Interviewer: The target is Replication initiator A N-terminal domain-containing protein, from Oscillospiraceae: MPKESNGRKYFFYLNTFYNWQKTNYVSGTAKLLYYEILGLFNEAKWPESIQLDNYRLMWMVDTRTERVAIAARDKLVKLGFIKYRKGHKGSPNEYILAEYTPQKVSMWSCTTARTI

The starting nanobody is: QVQLVESGGGSVQAGGSLRLSCAASGQTDSLQIIGWFRQAPGKEREGVAALYLDDLSAYYADSVKGRFTVSLDNAKNTVYLQMNSLKPEDTALYYCAASEIATGLVGYPEFYDYWGQGTQVTVSA

The two are predicted to dock like this:
């Protein structure tokens, strides 16, 4: 049984995130979301992606406020820990784990764009 | 799929301004990120700015921060790059690019699925 292969994947993602967060701030909600997503990947035996709708995200971080779950999701995206593709109407979004690369992500500054 | 068409390039003296446009057509509902890139002769293509379409947050390379601004016209499916205080170093072929995947690696060309043909910007001293 290839349990060591799955255990090595889980350990890799956990260590990468844990070592990063020792010197970088991320909210408790975003940390919880990431660990819950890793748990889902492990349970599913590390597929290329998993499908999650926004209500699943809310449950995973124990909020009734969709905006809170979405902000945590978006923070993990912008930090480079996860990626996602939008689902079509009625379909869940598709989530993909990304390998962390802090040098590539941290070089840019943020502002809010205007809508014309 | 998705087609991107840039426009608004041209020649301007240093200190001047230009506004580039990136018009998107096709299956644009799936797009998550619009990026602006540039390539000067003899240099590698580099990221300039990026816009996340879901929350309208914009990100800028340090070399253009404070001088360039991204905006969106939803009615026209068009993203603009307003370039102010232009310098000769900004001379390059400017590209619009789009991704269907929301990722944090917005400054890297390999993470974009669709590309425009480019529009030339020339800034004379």
């Amino acid at each position: 049984m290839p349990k060591e292969s799955n255990g090595r994947k889980y350990f890799f993602y956990l260590n990468t995130f844990y070592n990063w967060q020792k010197t970088n701030y991320v909210s408790g909600t975003a940390k919880l979301l990431y660990y819950e997503i890793l748990g889902l990947f492990n349970e599913a035996k590390w597929p290329e992606s998993i499908q999650l709708d926004n209500y699943r995200l809310m449950w995973m971080v124990d909020t009734r406020t969709e905006r809170v779950a979405i902000a945590a999701r978006d923070k993990l995206v912008k930090l480079g820990f996860i990626k996602y593709r939008k689902g079509h109407k009625g379909s869940p979004n598709e989530y993909i784990l990304a390998e962390y690369t802090p040098q590539k992500v941290s070089m840019w500054s943020c502002t809010t764009a205007r809508t014309i | 799929q998705v087609q991107l068409v840039e426009s608004g390039g041209g020649s301007v003296q240093a200190g001047g301004s230009l506004r580039l446009s990136c018009a998107a057509s096709g299956q644009t509902d799936s797009l998550q990120i619009i990026g602006w890139f540039r390539q000067a002769p003899g240099k590698e293509r580099e990221g300039v700015a990026a816009l996340y379409l879901d929350d309208l947050s914009a990100y800028y390379a340090d070399s253009v921060k404070g001088r360039f601004t991204v905006s969106l016209d939803n009615a026209k499916n068009t993203v603009y790059l307003q370039m102010n205080s232009l310098k000769p170093e900004d001379t390059a072929l400017y590209y619009c690019a789009a991704s269907e995947i929301a990722t944090g690696l917005v400054g890297y060309p390999e993470f974009y699925d669709y590309w425009g043909q480019g529009t030339q910007v020339t800034v004379s001293a």

Designer: All structures and binding effects here are predicted by computation, not measured.

Interviewer: Numbering sequentially along each chain, G104T replaces a CDR3 glycine whose backbone hydrogen-bonds to target Val77. What happens?

Designer: The mutant greatly underperforms the starting template in silico. No reliable pose emerges; a branched side chain may crowd this close backbone approach.

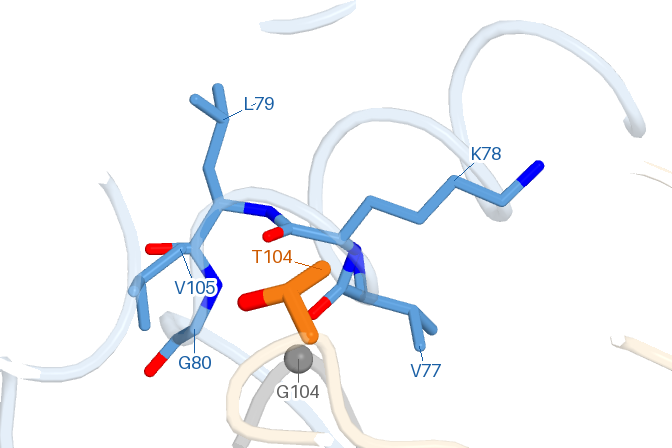
G104T overlaid on the template's pose near target Val77 and Lys78, with the old side chain gray, the new orange and target residues blue. The close-ups each come from a single predicted structure, whose polar contacts are dashed; the text counts only contacts that most of the models share.

Interviewer: What about Y52V with A58Y, in CDR2? Tyr52 rests against target Lys78, while Ala58 pairs backbones with target Thr111 and touches Ala113.

Designer: They underperform badly, with no dependable pose. Lost packing or added bulk could be responsible.

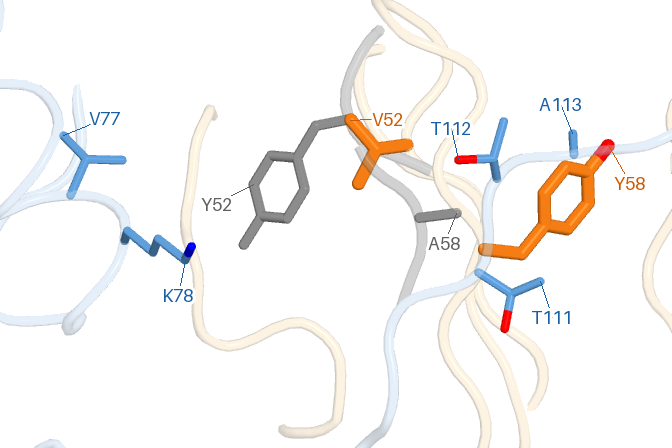
Y52V and A58Y near target Lys78, Thr111 and Ala113.

Interviewer: And Y52E alone, swapping that ring for an acid?

Designer: It also underperforms by far, and its placement is uncertain. An opposite charge apparently cannot replace aromatic packing on target Lys78.

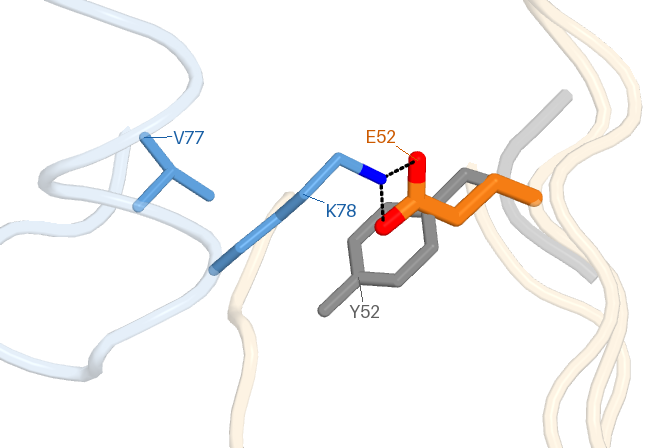
Y52E beside target Val77 and Lys78.

Interviewer: Next come Q32S and V106I. CDR1's Gln32 touches target Tyr84 and Lys86; CDR3's Val106 touches target Trp108.

Designer: This mutant outperforms and becomes the template. Ser32 only grazes Lys86, but binder Leu31 gains a backbone hydrogen bond there. Ile106 may cover Trp108 better, though neither mutation can claim sole credit.

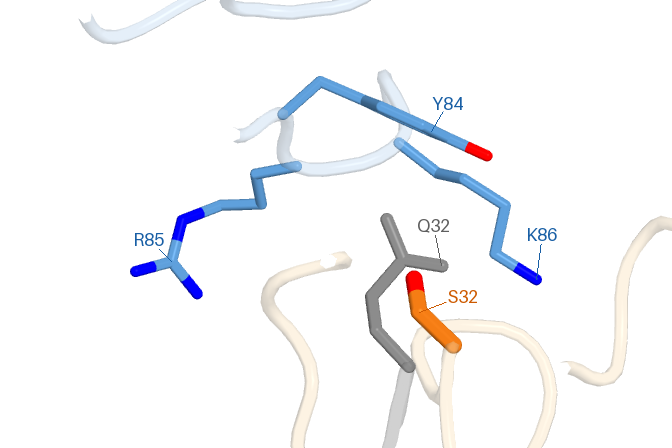
Q32S near target Tyr84 and Lys86.

Interviewer: G104A adds just a methyl to the glycine bonded to target Val77. How does it fare?

Designer: It underperforms heavily, without a convincing pose. This template seems unable to accommodate even that addition.

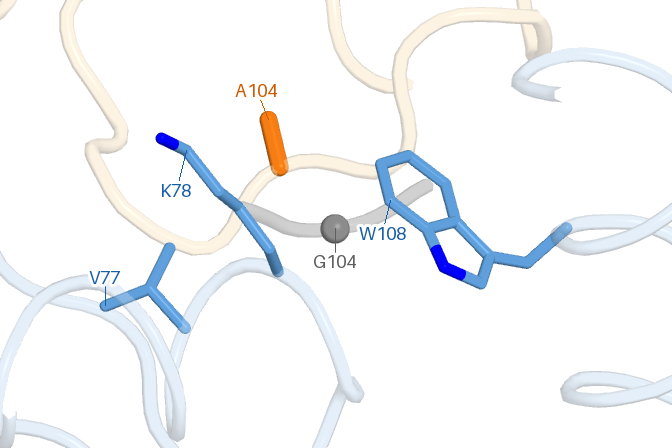
G104A overlaid on the template's pose near target Val77 and Lys78.

Interviewer: How about I106V with E110D? Ile106 lies against target Trp108, and CDR3's Glu110 has no lasting target contact.

Designer: The pair underperforms. Val106 still reaches Trp108, while binder Asp54 trades target Arg73 for Tyr84 and Lys86. Reduced hydrophobic coverage is one possible cause.

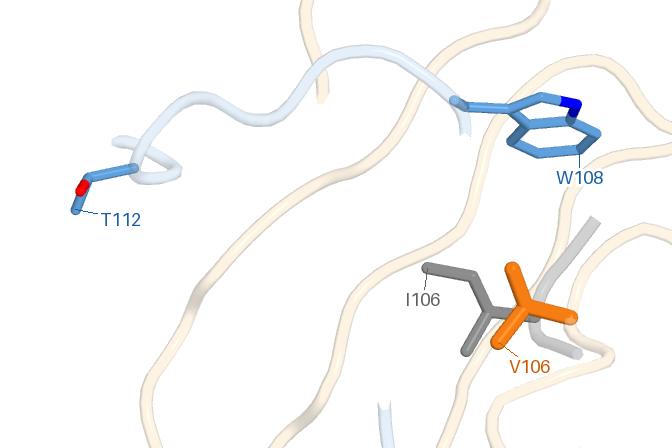
I106V beside target Trp108.

Interviewer: Suppose I106V comes with A102V, where CDR3's Ala102 contacts and pairs backbones with target Tyr84?

Designer: That underperforms too. Both positions keep their contacts, but binder Asp29 and Asp54 lose their bonds to target Lys86 and Arg73, respectively. Both reversions suggest isoleucine helps, without isolating it.

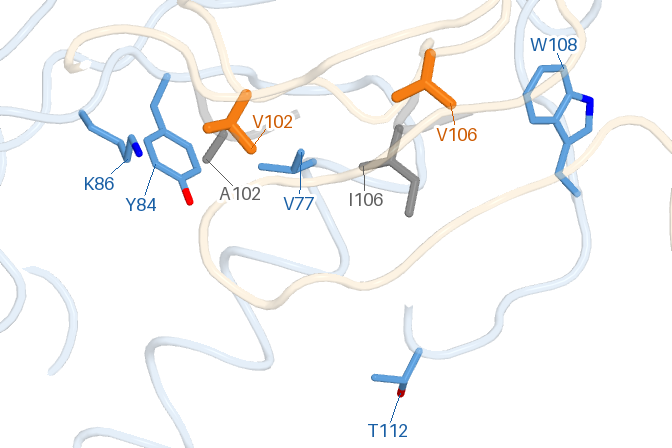
A102V and I106V near target Tyr84 and Trp108.

Interviewer: Now D54T and Y59R, in CDR2. Asp54 bridges to target Arg73 near the like-charged Asp74; Tyr59 leans on target Lys78 and Trp108.

Designer: In silico, they underperform by a wide margin. Thr54 makes scant contact, Arg59 keeps Trp108 but leaves Lys78, and binder Glu100 loses its salt bridge to target Arg85. Lys78 may repel the arginine.

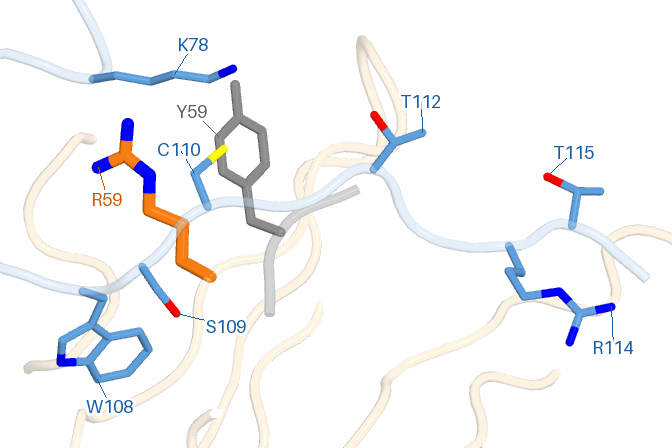
Y59R near target Lys78, Trp108 and Cys110.

Interviewer: What does Y59E do, putting a negative charge in place of that tyrosine?

Designer: It underperforms severely and yields no trustworthy pose. The ring's broad surface probably serves target Lys78 and Trp108 better than a charge does.

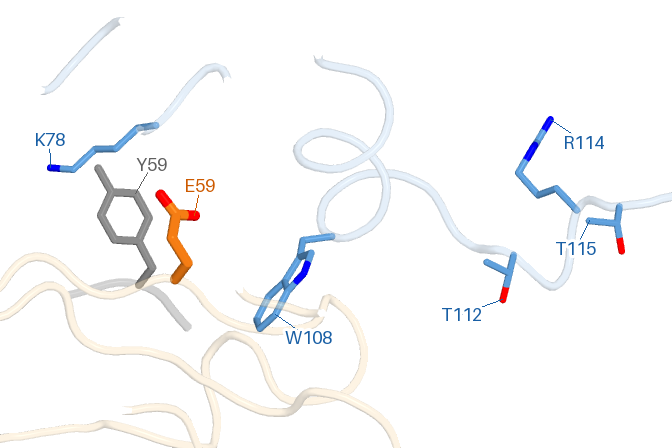
Y59E near target Lys78 and Trp108.

Interviewer: And Y59W with D55N, which neutralizes a CDR2 acid bridging to target Lys78 near Asp74?

Designer: This greatly underperforms, again with uncertain placement. Losing the salt bridge could hurt, as could an oversized ring.

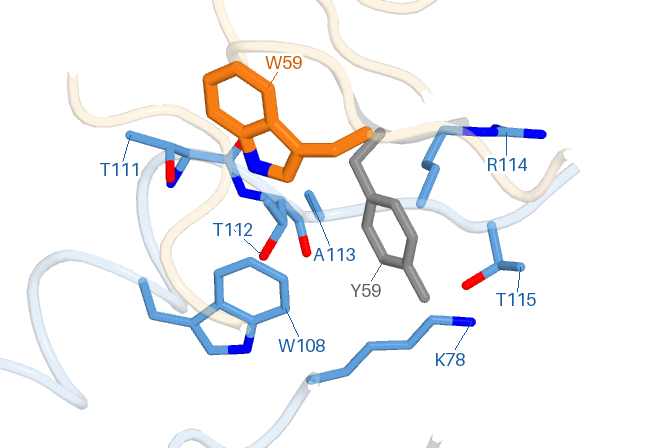
Y59W overlaid on the template's pose near target Lys78 and Trp108.

Interviewer: G104R puts a long, charged side chain where glycine meets target Val77. The result?

Designer: It underperforms drastically, with no credible pose. Crowding is plausible, perhaps alongside repulsion from target Lys78.

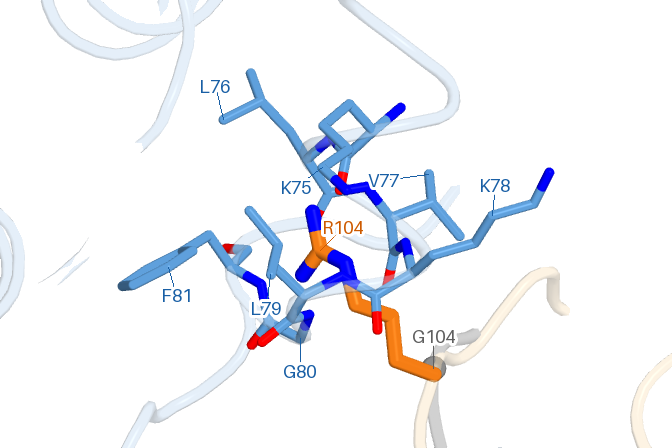
G104R overlaid on the template's pose near target Val77, Lys78 and Leu79.

Interviewer: What about I101F, at the CDR3 residue resting on target Lys83 and Arg85?

Designer: The mutant underperforms. Phe101 additionally reaches target Tyr84 and Ile96, while binder Asp54 loses its bridge to target Arg73. The local contacts do not explain the decline.

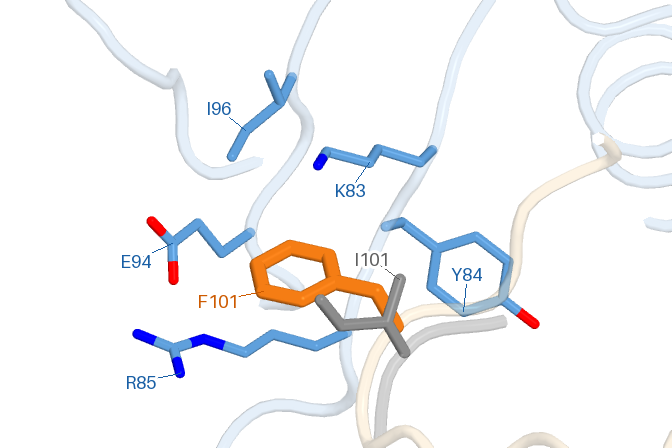
I101F near target Lys83, Arg85 and Ile96.

Interviewer: Take D29I with Y52F. CDR1's Asp29 has a backbone hydrogen bond to target Lys86, and Tyr52 lies against target Lys78.

Designer: Together they underperform. Both contacts survive, so the cause is unclear; the lost charge or hydroxyl might matter.

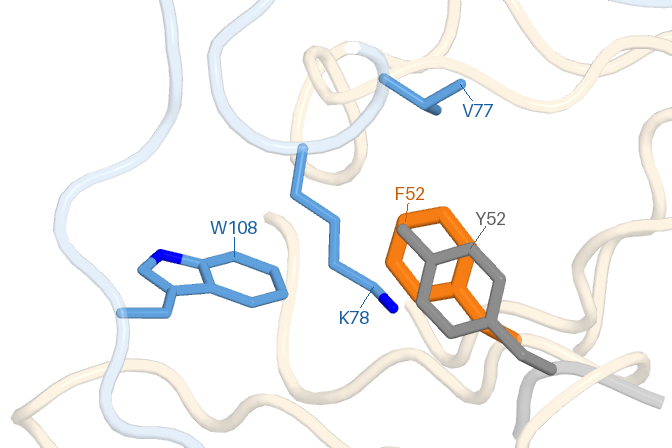
Y52F beside target Val77 and Lys78.

Interviewer: And S32L with S57D? Ser32 brushes target Lys86, while CDR2's Ser57 hydrogen-bonds to target Lys78.

Designer: This pair outperforms in silico and is carried forward. Leu32 nestles against target Tyr84 and Lys86; Asp57 forms a salt bridge with Lys78 and touches target Cys110. Together these gains seemingly outweigh losing binder Leu31's hydrogen bond and Glu100's salt bridge.

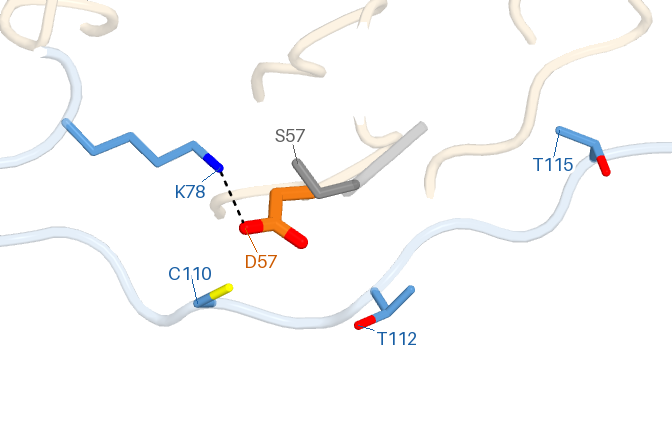
S57D near target Lys78 and Cys110.

Interviewer: On this template, Gly104 still bonds to target Val77. What does G104A do here?

Designer: It performs about equally, so glycine stays. Ala104 contacts target Lys78 and Val105 in place of the backbone bond. Tolerance for a methyl apparently depends on the rest of the interface.

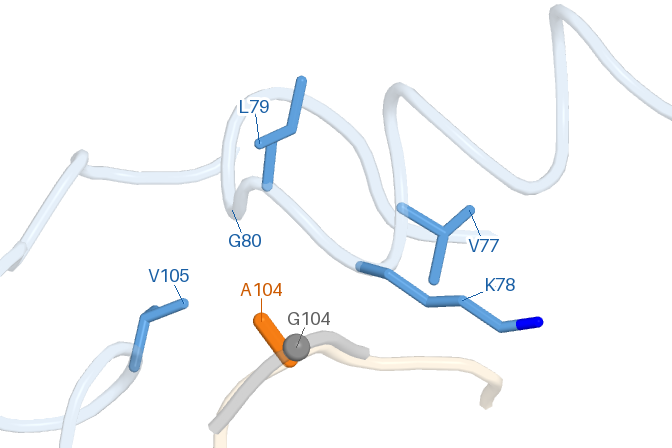
G104A near target Val77, Lys78 and Val105.

Interviewer: D54S removes the acid that bridges to target Arg73 beside Asp74. How does that go?

Designer: It outperforms, giving a new template. Ser54 hydrogen-bonds to both residues, probably keeping a polar link while relieving repulsion from Asp74.

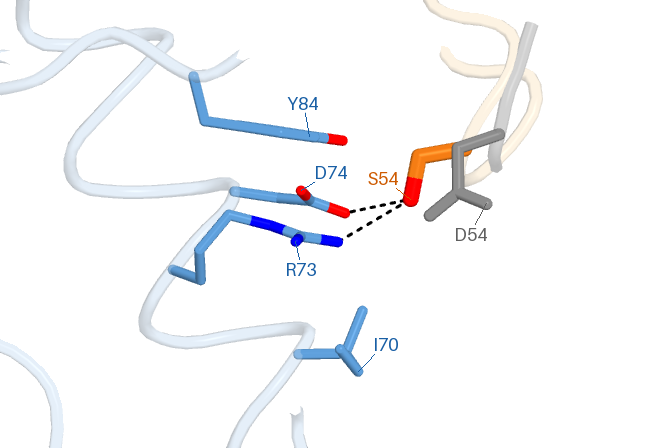
D54S beside target Arg73 and Asp74.

Interviewer: Does I106L, reshaping the side chain against target Trp108, change anything?

Designer: It roughly ties, and isoleucine remains. Leucine keeps the contact, suggesting either shape fits.

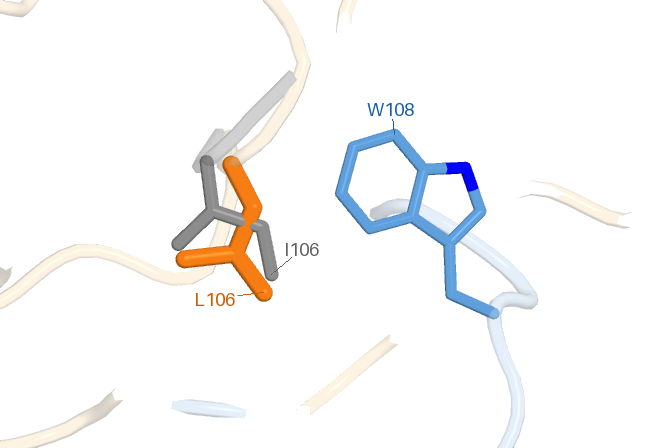
I106L beside target Trp108.

Interviewer: What of L32F, where leucine now touches target Tyr84, Arg85 and Lys86?

Designer: It underperforms the template. Phe32 keeps those partners, but binder Asp29, Ser54 and Ile101 lose contacts with target Lys86, Arg73 and Arg85, respectively. The larger ring may displace neighboring loops.

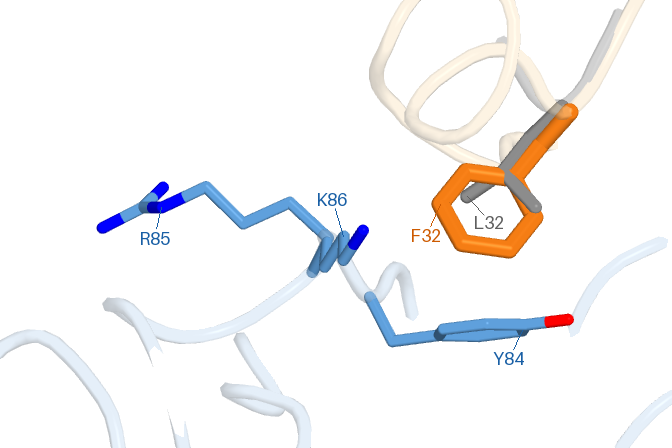
L32F near target Tyr84, Arg85 and Lys86.

Interviewer: Which design is best overall?

Designer: The one carrying Q32L, D54S, S57D and V106I, which far outperforms the start in silico and has a confidently predicted interface: QVQLVESGGGSVQAGGSLRLSCAASGQTDSLLIIGWFRQAPGKEREGVAALYLSDLDAYYADSVKGRFTVSLDNAKNTVYLQMNSLKPEDTALYYCAASEIATGLIGYPEFYDYWGQGTQVTVSA

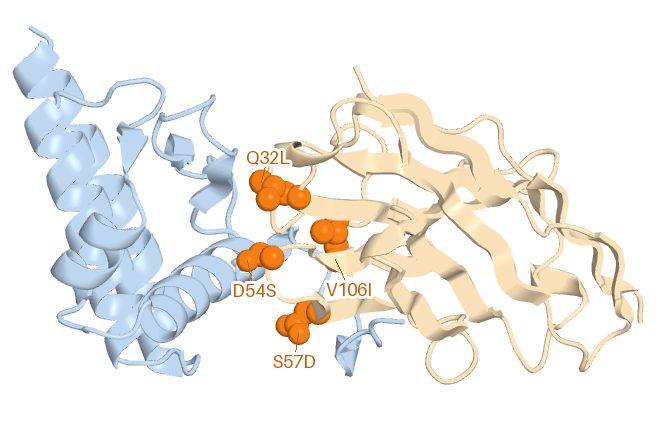
The final complex, with the target pale blue, the binder pale orange and side chains that differ from the start as orange spheres.

Interviewer: So what does this target want from a binder?

Designer: The predictions favor surrounding target Lys78 with tyrosines at binder positions 52 and 59 and acids at 55 and 57. Backbone pairing also carries the modelled interface: binder residues 56, 58, 60 and 72 hold the target's C-terminal stretch, while Ala102 and Gly104 meet target Tyr84 and Val77.

They also favor a small, neutral hydrogen-bonding serine at 54, facing the target's opposite charges on Arg73 and Asp74. Medium aliphatic side chains suit the packing sites: leucine at 32, isoleucine at 101, and either at 106 against target Trp108.

They argue against charges replacing the two tyrosines, phenylalanine at 32 or 101, and threonine or arginine at 104, where glycine is safest and even alanine depends on context.